The binder covered a patch on a bacterial four helix bundle protein where two helical stretches, one early in the sequence and one late, lay together with their adjoining loops. The early stretch offered arginines and amide side chains, and the late one a proline, glycines and several acidic groups.

Target sequence: MDDLRGRTKRLALNVIRFVGQLPGSMEGRIIGRQVLRSATSVGAHYRECRHSRSRAEFRSKLGLALQELEETLYWLELLKESKVSAGPGLEALMNECDELIAILIACIKTTKQSGKA

Starting antibody Fv: VH: QVQLQQSGPRLVRPSQTLSLTCAISGDSITKSGVALSWIRQSPSRGLEWLGRTYLSKKWLNDYAVSVKSRITVNPDTSRNQFTLQLNSVTPEDTALYYCARAQYDYRTPYGELSFYWGQGTLVTVSS VL: QSALTQPASVSGSPGQSITISCTGTSSDVGRYNLVNWYQQHPDKAPKVLLYEVSKRPSGVSSRFSGSKSGNTASLTISGLQAEDQADYHCSSYANNDVVVFGGGTKLTVL

Predicted structure:
Amino acid sequence: MDDLRGRTKRLALNVIRFVGQLPGSMEGRIIGRQVLRSATSVGAHYRECRHSRSRAEFRSKLGLALQELEETLYWLELLKESKVSAGPGLEALMNECDELIAILIACIKTTKQSGKA
Amino acid sequence: QVQLQQSGPRLVRPSQTLSLTCAISGDSITKSGVALSWIRQSPSRGLEWLGRTYLSKKWLNDYAVSVKSRITVNPDTSRNQFTLQLNSVTPEDTALYYCARAQYDYRTPYGELSFYWGQGTLVTVSS
Amino acid sequence: QSALTQPASVSGSPGQSITISCTGTSSDVGRYNLVNWYQQHPDKAPKVLLYEVSKRPSGVSSRFSGSKSGNTASLTISGLQAEDQADYHCSSYANNDVVVFGGGTKLTVL
């Protein structure tokens, strides 16, 4: 779990750096703003869930982080498919988003199972 | 530490295929965000980027327009190396060839790109 | 011919500051913030000096700095030292996911 705190922060920092590399075109600026907002929110929601008072609150806060991750991946996909961005850096961000999404889904499932047992 | 070691013939006849290998030690070529590139240098053209390969869900390639019809860059994950093949060479392909590696490491704060270069292989294309 | 224009040579005295320009187009230097600078000593492979316009890898002196305005990137070396005598190359990411290099600049330290 401490790995997620660090990984979500690193994702945010890497997206901040990545957005600085985008073209100055309208598409680059508008989509860059969107991905920057969503990516930086992932870690914020994750940090909130660590102070949850119940398992239900924890799952709800993780759900918010998951929503921001899915949105982040969506903006990155748009950058790739519109050819506004490409290359190894973009691919690395998309792969990290995929991995974190899978981890958060598993965490939510585990919390539901523990609550019932 | 990451090291790139090049190998391959230093003399190639016109119309043949130039083939070079770059072996990487100290890190895996299958890391996300790694770009594996070939660059050549000649007195007349200076440094010239030829192309790269990188792993996403599959290996992807980007090639310079000047060589796009003749170039192939292939990874070999079992040997942790990658190759350059340049078909139908002419004396204009005589150059010092370098392999290079860059990595986007998302696990460090701010992300740090690393650029490593091989030692260079002077390839002469002549009869 | 190279897509990026650099002066063929520059010179300076120890302790001075010098600047090397790298001029491209709106399809490369002017479009992306992905300009790199390389230092190359004789008979050696190039080494990354700066990346993403102005960022220094670990181990590169703070005497090296980079900037960009419009279609022109600049490398500035302050406090010039004898070991700075080398060739300097710029590169930029360009449209269609290719990389282009400048022609190179020979720096002579007087």

Residues are numbered sequentially along each chain; binder residues are marked heavy or light, and unmarked ones belong to the target. All structures and binding changes were computed, and none was measured in the lab.

The first design combined heavy R107D and heavy Y110F in CDR-H3, for a large predicted gain. Heavy R107 had rested against the target's R10 and made a backbone hydrogen bond to it, whereas the aspartate only grazed it. The phenylalanine settled against L13, I16 and R17, where the tyrosine had hardly reached the target. Removing a positive charge near R10 may have helped, as may the new packing, but the two effects could not be separated. This design became the parent, the base for further swaps.

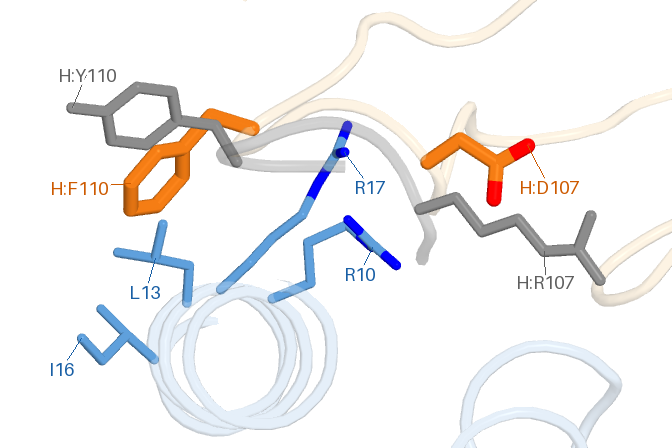
Heavy R107D and heavy Y110F beside R10, L13, I16 and R17, with old side chains gray, new ones orange and target residues blue. Here and below, any dashes link polar atoms that lie close in one sampled model; the description keeps to bonds found in a majority of the models.

Light L34H, in CDR-L1, gave a predicted loss. Histidine lay against Q21 just as leucine had, although light D97 lost its contact with A86. A polar ring may have suited the spot less well than an aliphatic side chain, and leucine stayed.

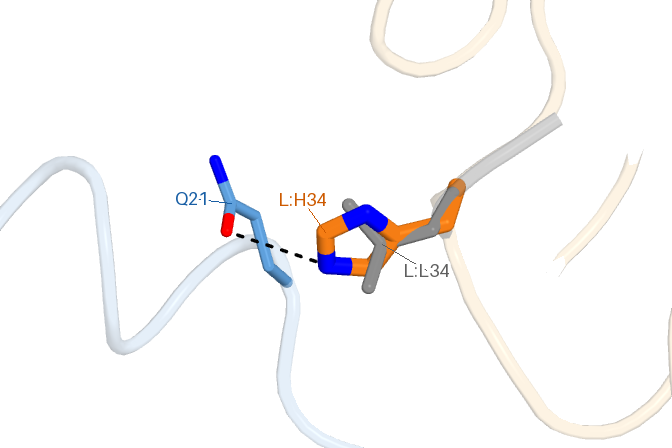
Light L34H next to the target's Q21.

Heavy S56T, in CDR-H2, brought a large predicted loss. Serine had both touched E91 and hydrogen bonded to it; threonine kept only the touch, and CDR-H3 lost contacts with I16 and R17. The added methyl group may have crowded the site and disturbed the wider fit.

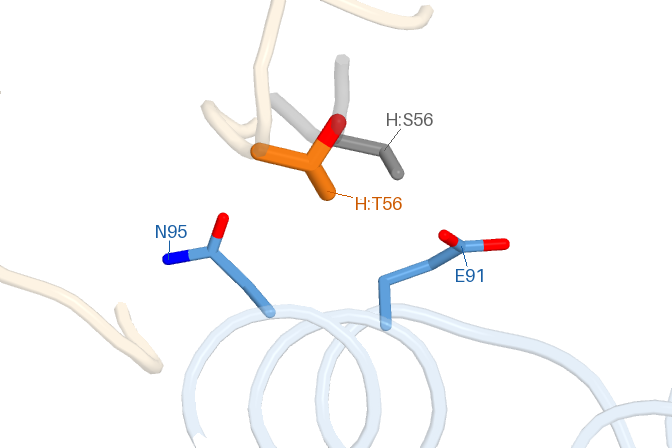
Heavy S56T with the target's E91 and N95.

In CDR-H3, heavy Y106S produced a predicted loss. Tyrosine had leaned on N14 and A92 and made a backbone hydrogen bond to N14, while serine only brushed R10, N14 and R17. Heavy Y104 and heavy F110 also came away from R17, suggesting that the ring had helped to seat the loop.

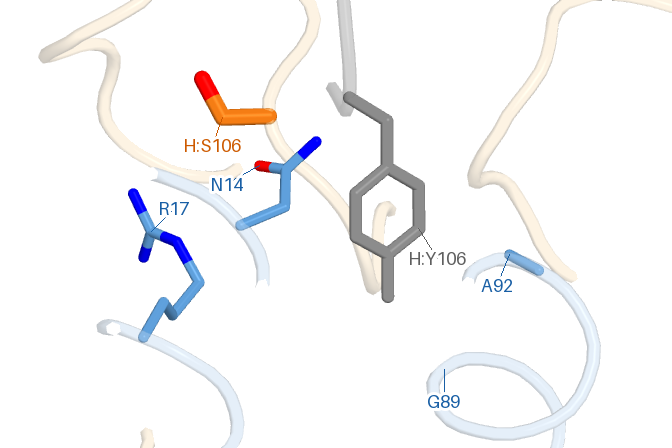
Heavy Y106S among the target's N14, R17, G89 and A92.

Heavy Y106T, at the same position, was also a predicted loss. Threonine scarcely reached R10 and N14, and the backbone hydrogen bond was again missing. A hydroxyl on a short side chain apparently could not replace the reach of tyrosine, which was retained.

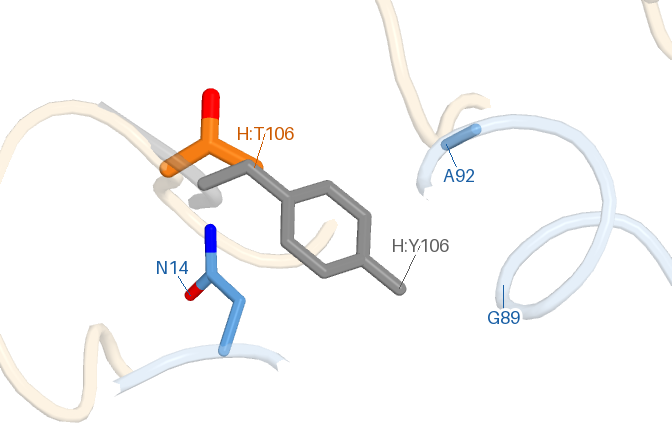
Heavy Y106T with the target's N14, G89 and A92.

Light D97V, in CDR-L3, left predicted binding about unchanged. Aspartate had sat against A86 and valine only skimmed it, so this contact seemed to matter little. The parent was kept.

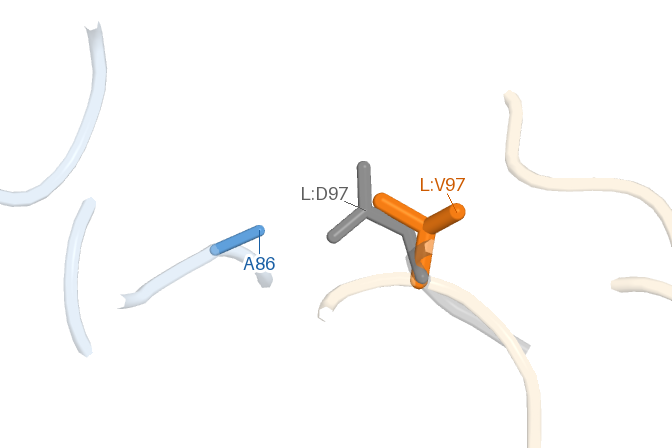
Light D97V beside the target's A86.

Pairing heavy Y54H in CDR-H2 with light L34F led to a predicted loss. The tyrosine had spanned G87, P88 and E91, but histidine held only E91. The phenylalanine made just glancing contact with Q21, and light R31 and light Y32 left P23. Both sites gave up packing, so neither swap could be blamed alone, and neither was kept.

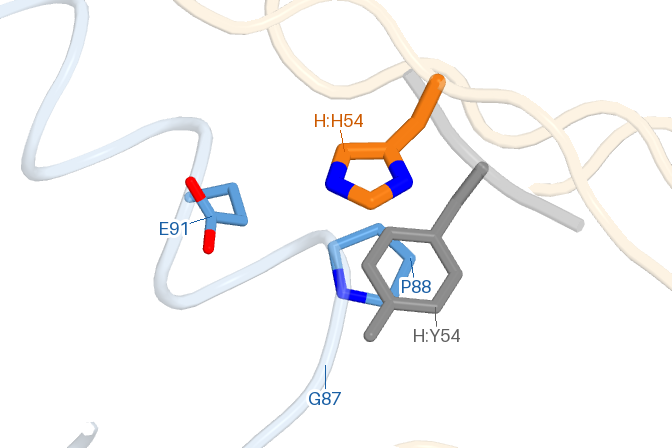
Heavy Y54H facing the target's G87, P88 and E91.

Heavy Q103G, in CDR-H3, yielded a predicted gain. Neither glutamine nor glycine touched the target consistently, but heavy Y106 now reached L93. The effect was probably indirect: glycine takes up less room and permits more backbone angles, which may have let the loop settle. This design became the parent.

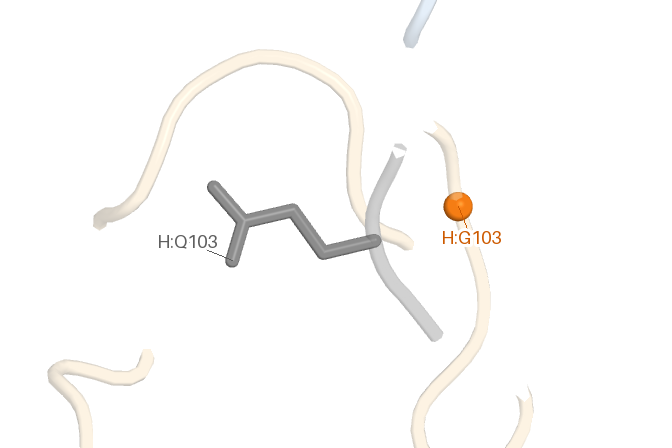
Heavy Q103G, with no target residue near enough to draw.

With light E52Y, in CDR-L2, came a predicted loss. Glutamate had hydrogen bonded to Q21 as well as lying against it, and tyrosine preserved only the packing. Light R31 also lost its hold on P23 and G24. A compact carboxylate was probably a better partner for the glutamine amide than a bulky ring.

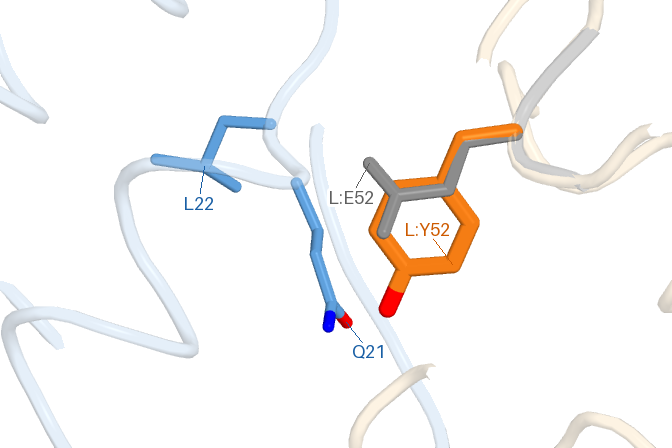
Light E52Y near the target's Q21 and L22, with the old binder laid onto the new pose.

Heavy K57R, in CDR-H2, caused a large predicted loss. Lysine and arginine each formed a salt bridge with D98, and the visible cost was a backbone hydrogen bond between light R31 and G24. The contacts did not explain a loss of this size.

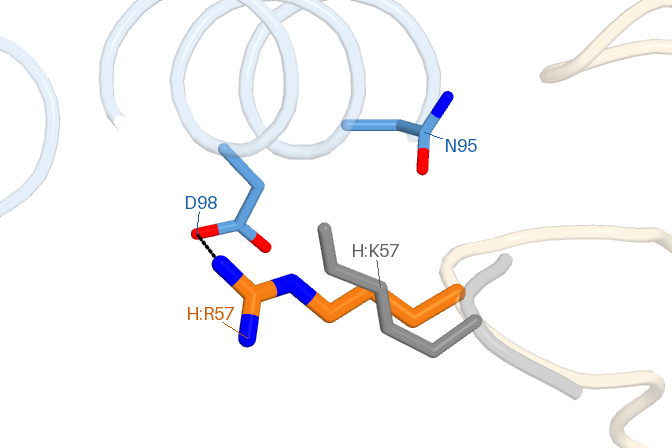
Heavy K57R near the target's N95 and D98, with the old binder overlaid on the new pose.

Heavy Y54F and heavy S56G together made little difference to predicted binding. Phenylalanine covered G87, P88 and E91 as tyrosine had, which suggested that the ring mattered more than its hydroxyl. Glycine gave up the serine's contacts with E91 but made a backbone hydrogen bond to N95. Set beside the threonine result, this hinted that heavy position 56 chiefly needed to be small, though the paired swaps could have offset each other. The parent stood.

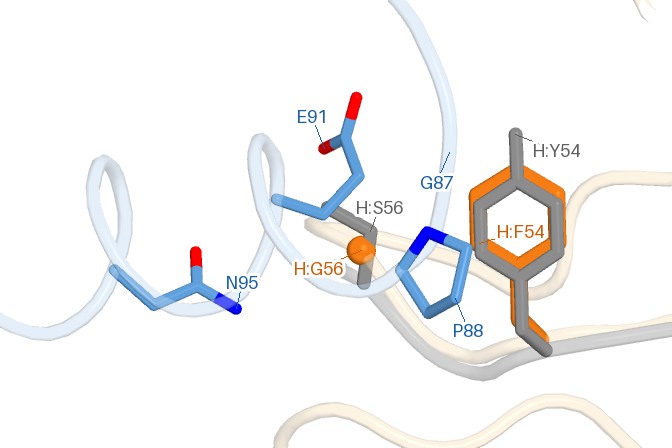
Heavy Y54F and heavy S56G with the target's G87, P88, E91 and N95.

Heavy Y54N, combined with heavy Y104D in CDR-H3, resulted in a large predicted loss. Asparagine kept only P88 of the tyrosine's partners. Heavy Y104 had lain along R17 and hydrogen bonded to Q21, whereas aspartate found no lasting contact. The binder shifted, and heavy S56 and heavy Y106 lost their hydrogen bonds. Removing two rings probably took away support on both helical stretches, in unknown shares.

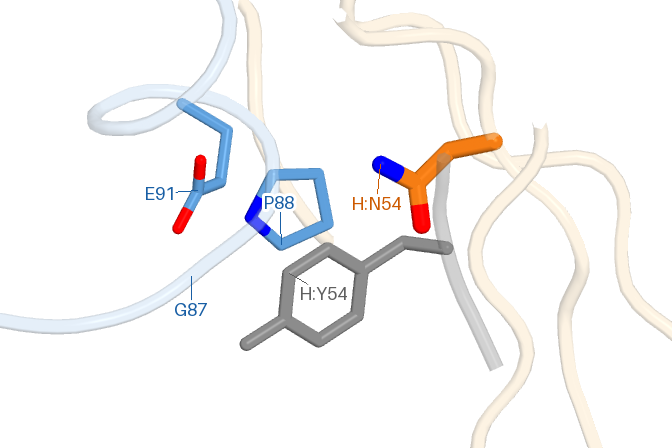
Heavy Y54N beside the target's G87, P88 and E91.

In CDR-H1, heavy A35F registered a predicted loss. Alanine had only just met P88, while phenylalanine spread over G87, P88 and E91. However, the binder moved, and heavy Y54 lost G87 and P88. The new ring seemed to compete for a surface that was already occupied.

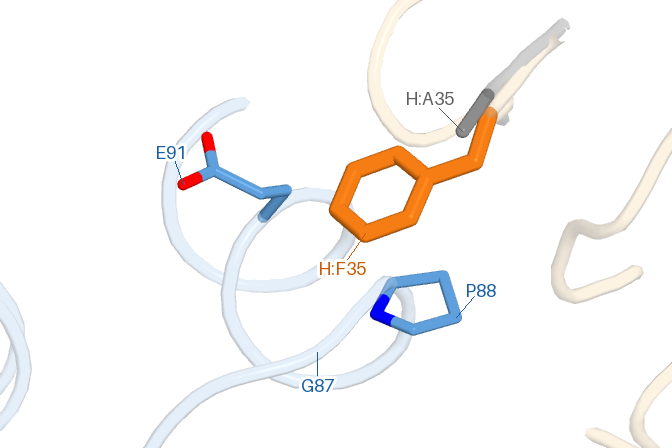
Heavy A35F at the target's G87, P88 and E91, with the old binder superimposed on the new pose.

Heavy F110D, in CDR-H3, delivered a predicted gain. Phenylalanine had covered L13, I16 and R17, and aspartate merely grazed R17. Meanwhile, heavy D105 gained a backbone hydrogen bond to R17, and heavy Y106 traded G89 and L93 for R10 and E96. A negative charge may have suited this arginine-bearing helix, or the smaller residue may have let the loop rearrange. Either way, the ring had been dispensable, and this design became the parent.

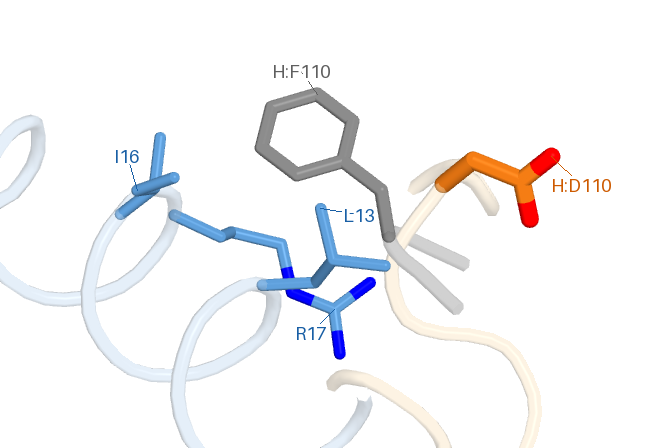
Heavy F110D with the target's L13, I16 and R17.

Heavy A35I incurred a large predicted loss. Isoleucine pressed on P88, which alanine had hardly touched, but the binder again shifted, pulling heavy Y54 off G87 and P88 and loosening heavy S56 from E91. As with phenylalanine, extra bulk here appeared to displace more useful contacts.

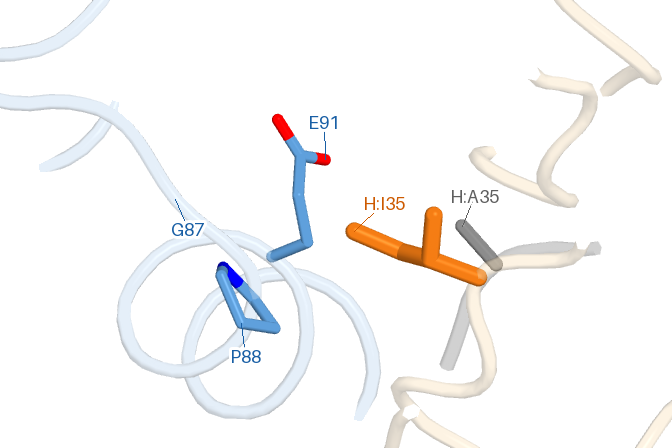
Heavy A35I near the target's G87, P88 and E91, with the old binder laid onto the new pose.

For light L34N, the result was a large predicted loss. Asparagine barely met Q21, where leucine had packed, and the recently gained contacts of heavy D105 and heavy Y106 disappeared. Together with the histidine and phenylalanine designs, this suggested that both the shape and the nonpolar character of leucine mattered.

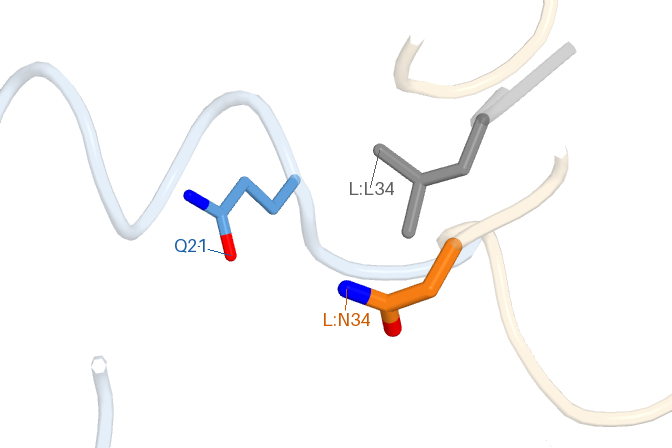
Light L34N next to the target's Q21.

The best design carried heavy Q103G, heavy R107D and heavy Y110D, the last reached by way of phenylalanine. It showed a large predicted gain over the start, and its interface was modelled with confidence.

Final sequence: VH: QVQLQQSGPRLVRPSQTLSLTCAISGDSITKSGVALSWIRQSPSRGLEWLGRTYLSKKWLNDYAVSVKSRITVNPDTSRNQFTLQLNSVTPEDTALYYCARAGYDYDTPDGELSFYWGQGTLVTVSS VL: QSALTQPASVSGSPGQSITISCTGTSSDVGRYNLVNWYQQHPDKAPKVLLYEVSKRPSGVSSRFSGSKSGNTASLTISGLQAEDQADYHCSSYANNDVVVFGGGTKLTVL

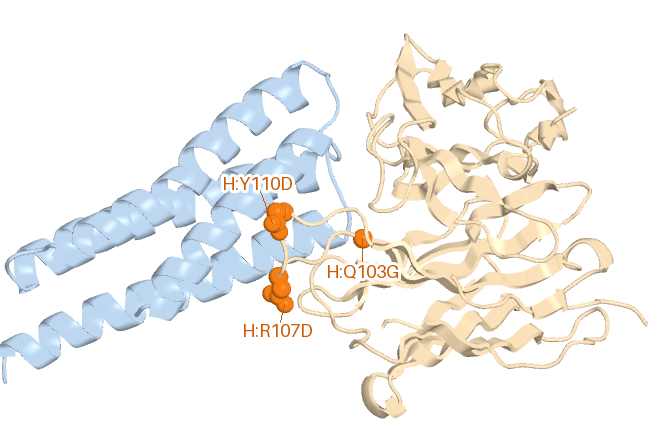
The whole final complex, with the target pale blue, the binder pale orange and side chains that differ from the start as orange spheres.

Along the target's early helix, the predictions favored a CDR-H3 with tyrosines at heavy 104 and 106 and backbone groups free to hydrogen bond with N14 and R17. Glycine at heavy 103 and aspartate at heavy 110 helped with little or no direct contact; aspartate at heavy 107 fitted that pattern but was never tested alone. At Q21, the preferred partners were leucine at light 34 and a hydrogen-bonding glutamate at light 52.

On the late stretch, the predictions favored a six-membered aromatic ring at heavy 54 across G87, P88 and E91, a small residue at heavy 56, and lysine rather than arginine at heavy 57 opposite D98. They argued against bulk at heavy 35, branching at heavy 56, polar replacements at light 34, and short side chains in place of the rings that carried the interface.